Step-by-step changes to a minibinder for phosphoribosylformylglycinamidine synthase

The target is an archaeal phosphoribosylformylglycinamidine synthase, an enzyme of purine biosynthesis; the chain used here may be only one domain of it. The binder is a single chain of 64 residues.

Target sequence: MSTVEMVVGLKIPDGTALSAKQALREMGFAELGGLARYAYYSFDIEGDAGQFREKISDADILVNANKHTVSFEVPTEGTSVLVQDREKPIGLMNTLRERLGMKEIRGMDAGTLWVLSIEGNARKESARKMAEELLANVHYQRYTVM
Starting binder sequence: DEILVRVASSLAEFVPAFRELKRRHAELIARDPSARPSITVQFGRRDDGTPDAVIEYRGPPPPR

Predicted starting complex, target first:
């Protein structure tokens, strides 16, 4: 059993990320110099990870090749906030397994990965505050600062 | 279920509106967690190109 992580971004400038950055700066986070947004997926799979990467990148319900970029390496530059629903994405996993035939998927998580360019020294504490203020709804989501 | 739509003409107007709705949402959750109220923010643009935001609320009317 292996774990495959996938991030999906936009090929064009991300208006949602831009507006979220502007909102955070208006909320008082002047240290926020950049903000990028990716859809995040994690899969626990049986079988060959390379074959799975090829199959999952063609899954139209996750990736539109005309609009999206796909990477199997989670960005490590800057400070990141991963926001995930507390509830597992059971409906999405069932669609991938049953309708798209990807029975090798044994477990799955989904979320939004925010990549923050933060000026100054207390970058992780600043990211935590931004998650609490805007990036996560802590009543229904959990977040991880990385 | 009731949808409360808020439109902000500027990010300065968005910030206090969003903070107030979050406060009311937290009060509603404390009173009736089974209602499962949710807040979603969708950013867009008006016809004149200025930023716009829609705050979508789903659940019983929040307290005033």
């Amino acid at each position: 059993m292996s774990t495959v992580e996938m991030v999906v971004g936009l090929k064009i400038p991300d208006g949602t990320a831009l507006s979220a950055k502007q909102a955070l700066r208006e909320m008082g986070f002047a240290e926020l110099g950049g903000l990028a947004r990716y859809a995040y997926y994690s899969f626990d799979i049986e079988g060959d990870a390379g074959q799975f990467r090829e199959k999952i990148s063609d899954a139209d319900i996750l990736v539109n090749a005309n609009k999206h970029t796909v990477s199997f390496e989670v960005p490590t530059e800057g400070t990141s906030v991963l926001v995930q629903d507390r509830e597992k994405p059971i409906g999405l996993m069932n669609t991938l397994r049953e309708r798209l035939g990807m029975k090798e998927i044994r477990g799955m998580d989904a979320g939004t990965l925010w990549v923050l360019s933060i000026e100054g020294n207390a970058r992780k504490e600043s990211a935590r505050k931004m998650a609490e203020e805007l990036l996560a709804n802590v009543h229904y989501q959990r977040y991880t600062v990385m | 279920d009731e949808i409360l739509v808020r439109v902000a003409s500027s990010l300065a107007e968005f910030v206090p509106a969003f903070r107030e709705l979050k406060r009311r949402h937290a009060e509603l959750i404390a009173r009736d967690p089974s209602a499962r109220p949710s807040i979603t923010v969708q950013f867009g643009r008006r016809d004149d190109g200025t930023p716009d935001a829609v705050i979508e609320y789903r659940g019983p009317p929040p307290p005033r």

The site on the target combines a helical stretch running from G15 to M27, the helix residues E132 and E133, and the loop residues L134, N137, H139 and Y140. It therefore offers small and greasy surfaces (A20, A23, M27, L134), acidic side chains (E26, E132, E133) and polar or aromatic groups (N137, H139, Y140). The starting binder met it mainly with its first helix. L11, F14, V15 and F18 lay against the greasy part, R19 and K22 reached the acidic part, and H25 and I29 sat against H139. Beyond the helix, R36 and P37 in a loop and F43 in a strand made further contacts. All structures and binding effects described here were computed, not measured, so however plausible they seem, they remain predictions.

The starting design was the first baseline. Step 1 was R36->H, in the loop after the helix, where the binder's R36 formed a salt bridge with the target's E87. The predicted effect of R36->H on binding, judged against the baseline, was neutral, and the baseline stayed as it was. In the model, H36 lost the salt bridge and made only marginal contact with Y140. Presumably that salt bridge contributed little to the predicted binding.

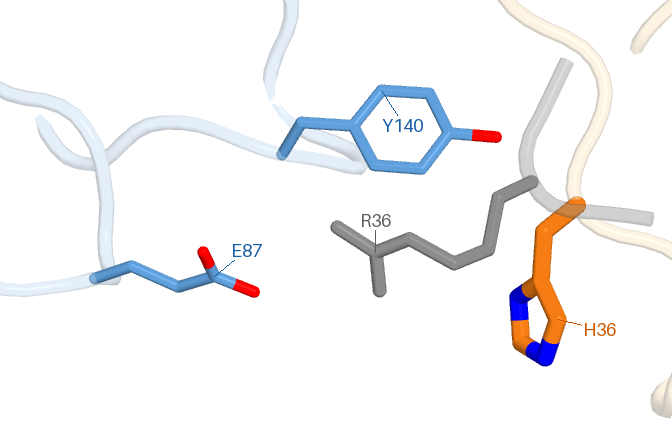
Close-up of R36->H, with the old side chain in gray, the new one in orange, and the target's E87 and Y140 in blue. Dashes in these pictures mark polar contacts in a single prediction; the description keeps to bonds found in a majority of the models.

Step 2 made two changes together, F14->L/F43->Y. On the binder's helix, F14 packed against A23 and L134 of the target; on a strand, F43 lay against S19 and A20. Record for F14->L/F43->Y. Predicted outcome: loss of affinity. The baseline was kept. The model gave no reliable placement for either new side chain, so new contacts cannot be described. Leucine is smaller than phenylalanine and tyrosine adds a polar hydroxyl, but the pair was tested together and the loss cannot be assigned to either one.

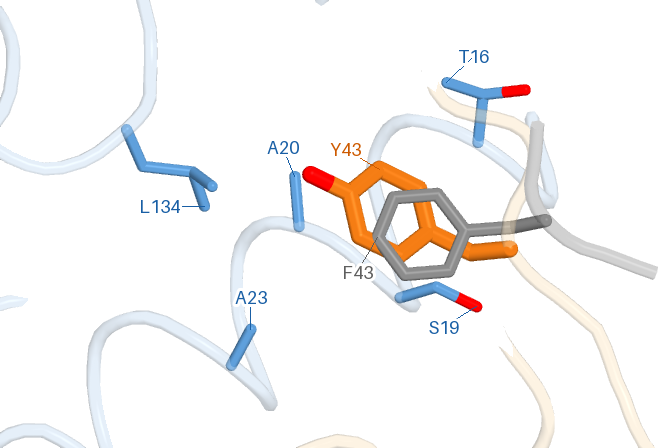
Close-up of F43->Y, with the target's T16, S19, A20, A23 and L134.

Step 3 was K22->Y, on the helix. The side chain of K22 hydrogen-bonded to the backbone of the target's E132 and E133. In the prediction, K22->Y appeared to impair binding to the target, so the baseline did not move. No dependable pose was obtained for Y22. A likely reason is that tyrosine lacks lysine's positive charge, which suits a neighborhood containing two glutamates.

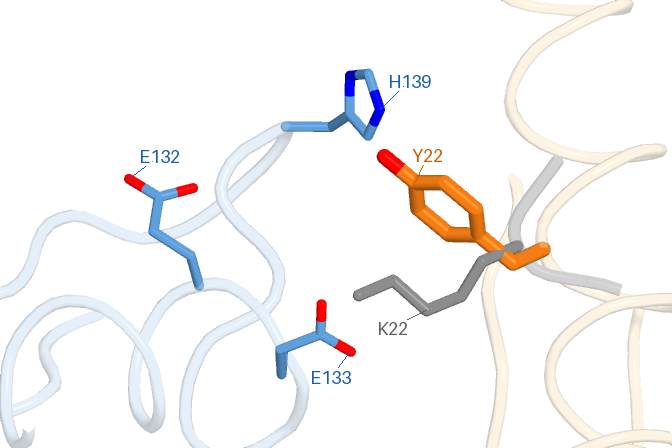
Close-up of K22->Y, laid onto the earlier design's pose, with the target's E132, E133 and H139.

Step 4 was A26->D, one helical turn on from K22. A26 had no steady contact with the target. Were the binder to take on A26->D, the predicted result would be a large improvement in binding, and this design became the new baseline. D26 formed a hydrogen bond with the target's H139, while K22 lost its bond to the backbone of E133. The inference is that a polar side chain gave H139 a partner that alanine could not.

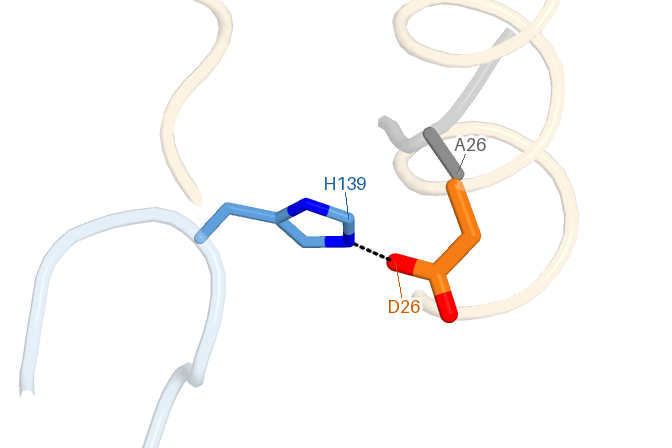
Close-up of A26->D, with the target's H139.

Step 5 was F18->V, in the middle of the helix's contact face. F18 packed against M27 and L134 of the target. The F18->V form of the binder was predicted to grip the target far less tightly, and the baseline remained. The modelled position of V18 was too uncertain to read contacts from. Valine is much smaller than phenylalanine and has no ring, so it probably left part of this greasy surface uncovered.

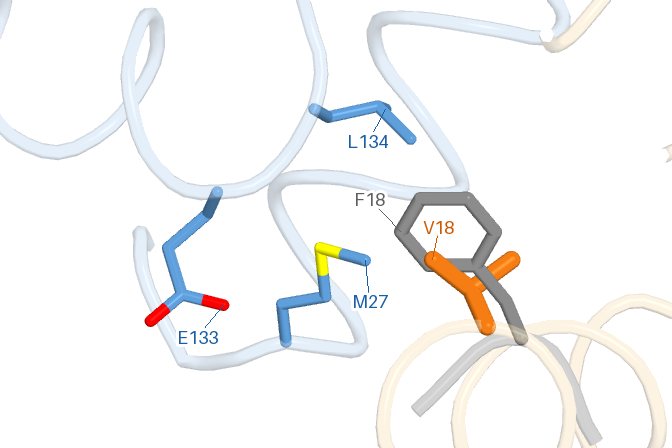
Close-up of F18->V, with the target's M27, E133 and L134.

Step 6 was H25->E, next to D26. H25 hydrogen-bonded to the target's N137 and packed against H139. The predicted effect of H25->E on binding, judged against the baseline, was a reduction, and the change was not carried forward. Yet E25 kept both contacts, and K22 regained its hydrogen bonds to the backbone of E132 and E133. The contacts do not explain the loss; the missing aromatic ring beside H139 is one possibility.

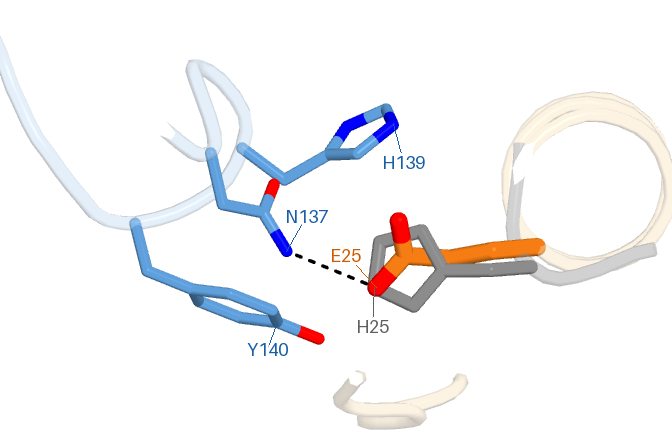
Close-up of H25->E, with the target's N137, H139 and Y140.

Step 7 was F43->L, on the strand. In the current baseline, F43 packed against T16, S19, A20, A23 and L134 of the target. Record for F43->L. Predicted outcome: loss of affinity. F43 stayed in the baseline. L43 still lay against S19 and A20, and its backbone hydrogen-bonded to T16, but the packing on T16, A23 and L134 was gone. The smaller side chain probably covered less of the surface.

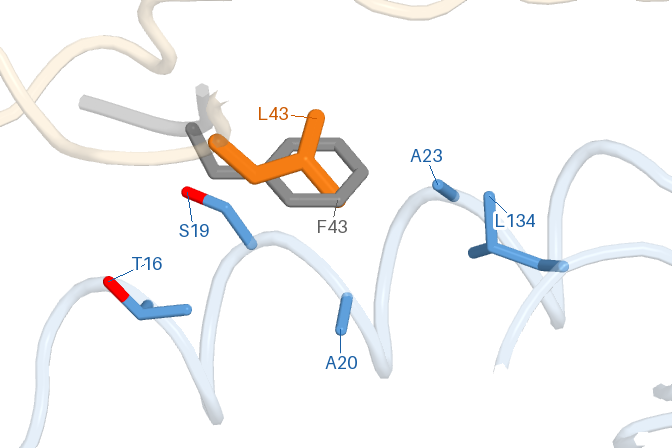
Close-up of F43->L, with the target's T16, S19, A20, A23 and L134.

Step 8 joined two changes, L11->A/T50->S. L11, near the start of the helix, packed against the target's Q22 and A23; T50, on another strand, had no steady contact. In the prediction, L11->A/T50->S appeared to improve binding to the target, and the double change became the new baseline. A11 touched Q22 and E26, S50 still touched nothing steadily, and F43 lost its packing on A23 and L134. These contacts do not account for the gain, and with two changes made at once neither can claim it.

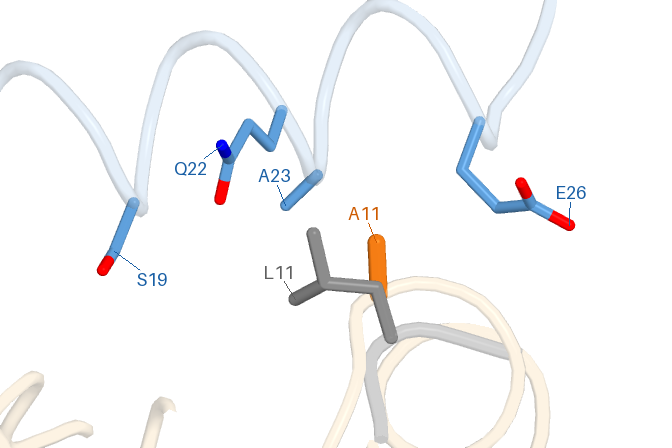
Close-up of L11->A, with the target's S19, Q22, A23 and E26.

Step 9 returned to K22->Y, now on the newer baseline, where K22 packed against the target's E133. Were the binder to take on K22->Y, the predicted result would be a large loss of binding, so K22 was kept. Again, Y22 could not be placed with confidence. As before, the loss of a positive charge near E132 and E133 is the simplest explanation.

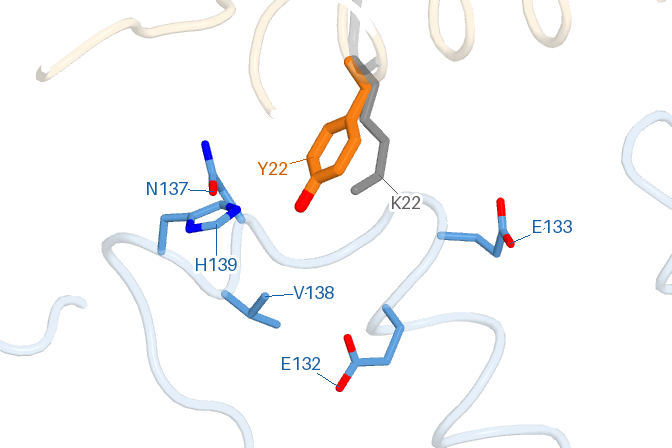
Close-up of K22->Y on the newer baseline, laid onto the earlier design's pose, with the target's E132, E133, N137, V138 and H139.

Step 10 was D26->A, which put back the original alanine in place of the residue that hydrogen-bonded to H139. The D26->A form of the binder was predicted to grip the target far less tightly, and D26 stayed in the baseline. A26 had no steady contact, and H25 lost its hydrogen bond to N137. K22 regained its bonds to the backbone of E132 and E133, and F43 packed on A23 again, but these did not make up the difference. This fits the idea that a polar group is favored beside H139.

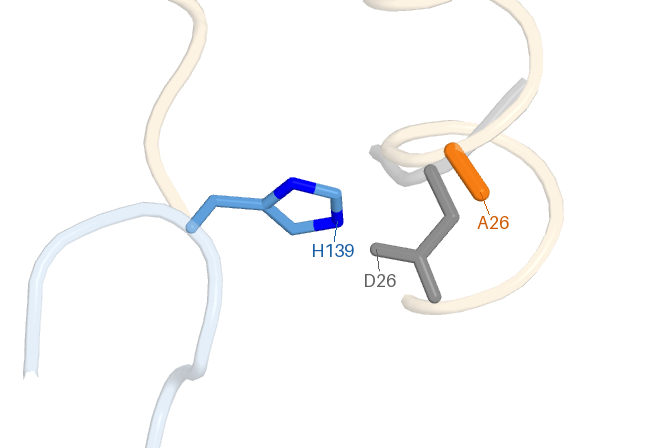
Close-up of D26->A, with the target's H139.

Step 11 was D26->N at the same position, replacing a charged side chain with a neutral one of similar size that is still polar. The predicted effect of D26->N on binding, judged against the baseline, was neutral, and the baseline kept D26. N26 made only slight contact with H139, while K22 bonded to the backbone of E132 and E133. Polarity may therefore matter more here than negative charge, although the weak contact leaves some doubt.

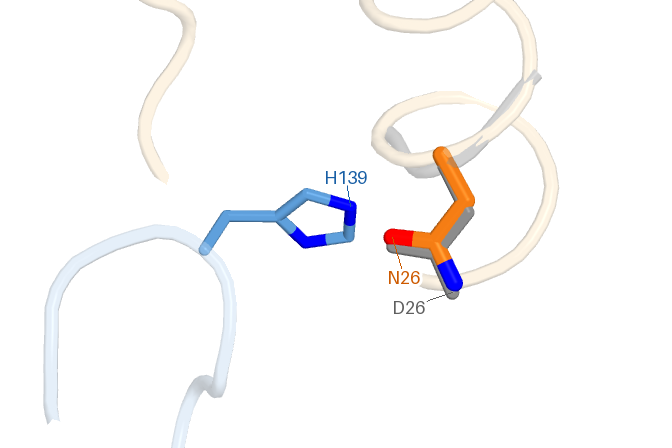
Close-up of D26->N, with the target's H139.

Step 12 was V15->Y, on the helix, where V15 packed against the target's E26 and M27. Record for V15->Y. Predicted outcome: large loss of affinity. The baseline was unchanged. The model offered no trustworthy pose for Y15. Tyrosine is far bulkier than valine, and the likely inference is that it did not fit in the space V15 had filled.

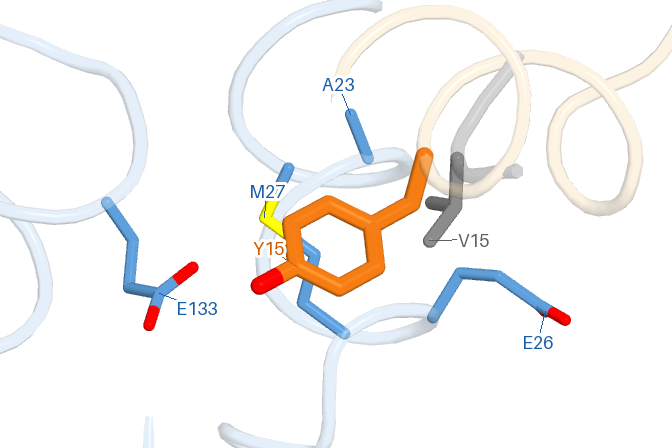
Close-up of V15->Y, laid onto the earlier design's pose, with the target's A23, E26, M27 and E133.

Step 13 was A12->K, also on the helix, where A12 made only a marginal contact with the target's E26. In the prediction, A12->K appeared to have no effect on binding to the target, and the baseline kept A12. K12 did pack against E26. Opposite charges might have been expected to help, but no salt bridge was seen, and the added contact seems to have brought no net benefit.

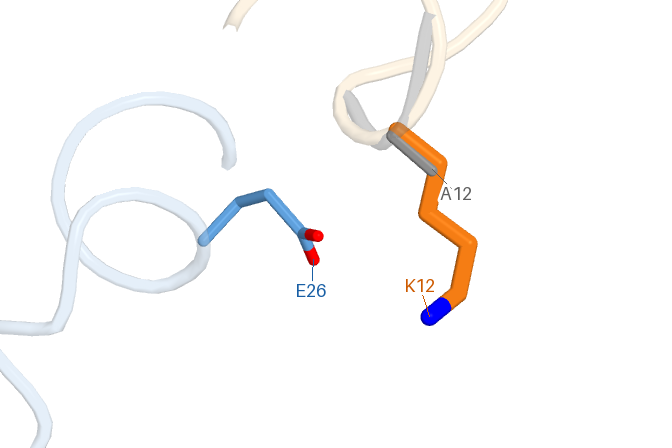
Close-up of A12->K, with the target's E26.

Step 14 was A53->Y, on the same strand as S50, where A53 had no steady contact with the target. Were the binder to take on A53->Y, the predicted result would be an improvement in binding, and this design became the new baseline. The side chain of Y53 hydrogen-bonded to the backbone of S19 and packed against S19 and A23. Nearby, F43 packed on L134, the backbone of G44 hydrogen-bonded to S19, and R45 packed on G15. A large aromatic side chain with a hydroxyl probably covered surface that alanine could not reach.

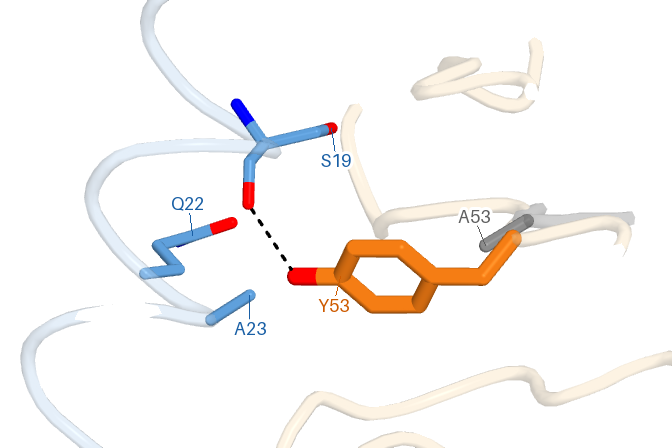
Close-up of A53->Y, with the target's S19, Q22 and A23.

Step 15 was K22->R, exchanging one positively charged residue for another. K22's side chain hydrogen-bonded to the backbone of the target's E132. The K22->R form of the binder was predicted to grip the target just as tightly, and K22 was kept. R22 made the same hydrogen bond, which agrees with the view that positive charge is what counts at this position.

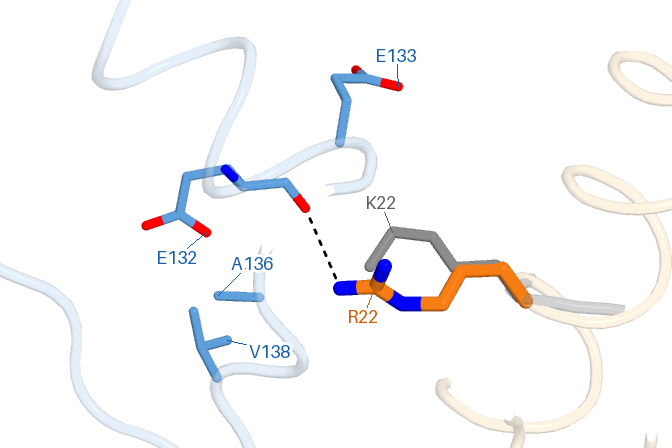
Close-up of K22->R, with the target's E132, E133, A136 and V138.

Step 16 was A11->M, where A11 packed against the target's Q22 and E26. The predicted effect of A11->M on binding, judged against the baseline, was a large reduction, and A11 was retained. M11 touched more of the target, namely S19, Q22, A23 and E26, and R19 gained a salt bridge with E133. However, F14 and F43 both lost their packing on L134, and F43 lost its backbone bond to T16. The longer side chain may have disturbed its neighbors.

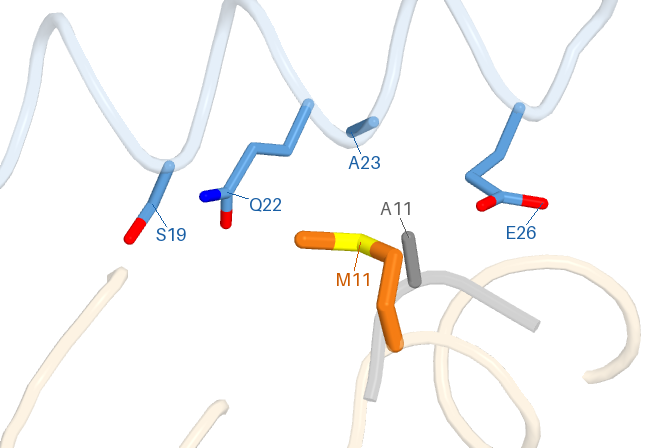
Close-up of A11->M, with the target's S19, Q22, A23 and E26.

The best design overall was therefore the baseline set at step 14, which carries L11->A, A26->D, T50->S and A53->Y. It was predicted to bind far better than the starting design.

Final binder sequence: DEILVRVASSAAEFVPAFRELKRRHDELIARDPSARPSITVQFGRRDDGSPDYVIEYRGPPPPR

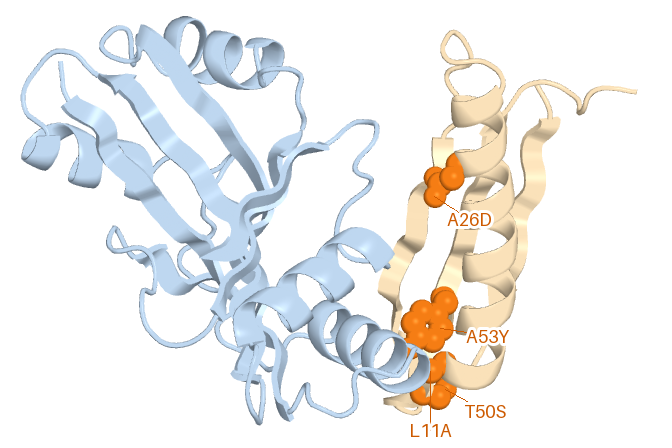
The whole final complex, with the target in pale blue, the binder in pale orange, and the side chains that differ from the start as orange spheres.

What does this target want from a binder? The predictions favor a helix with a greasy face set against A23, M27 and L134. Position 18 should keep its large aromatic phenylalanine, since valine was much worse. Position 15 suits compact valine, not bulky tyrosine. Position 14 is less certain, because F14->L was tested only alongside F43->Y. At position 11 a small alanine is favored over methionine; its advantage over leucine is less sure, because that change came with T50->S.

Near E132 and E133, position 22 needs a positive charge: lysine and arginine did equally well, and tyrosine failed twice. Beside H139, position 26 wants a polar side chain, aspartate or asparagine, and not alanine, while position 25 favors histidine over glutamate. On the strands, phenylalanine at 43 is preferred to leucine, and tyrosine at 53 to alanine, both facing the helix around S19. Positions 12 and 36 tolerated the changes tried. The things to avoid are bulk at 11 and 15, lost aromatic surface at 18 and 43, and lost charge at 22. More contacts alone did not guarantee better predicted binding, as A11->M showed.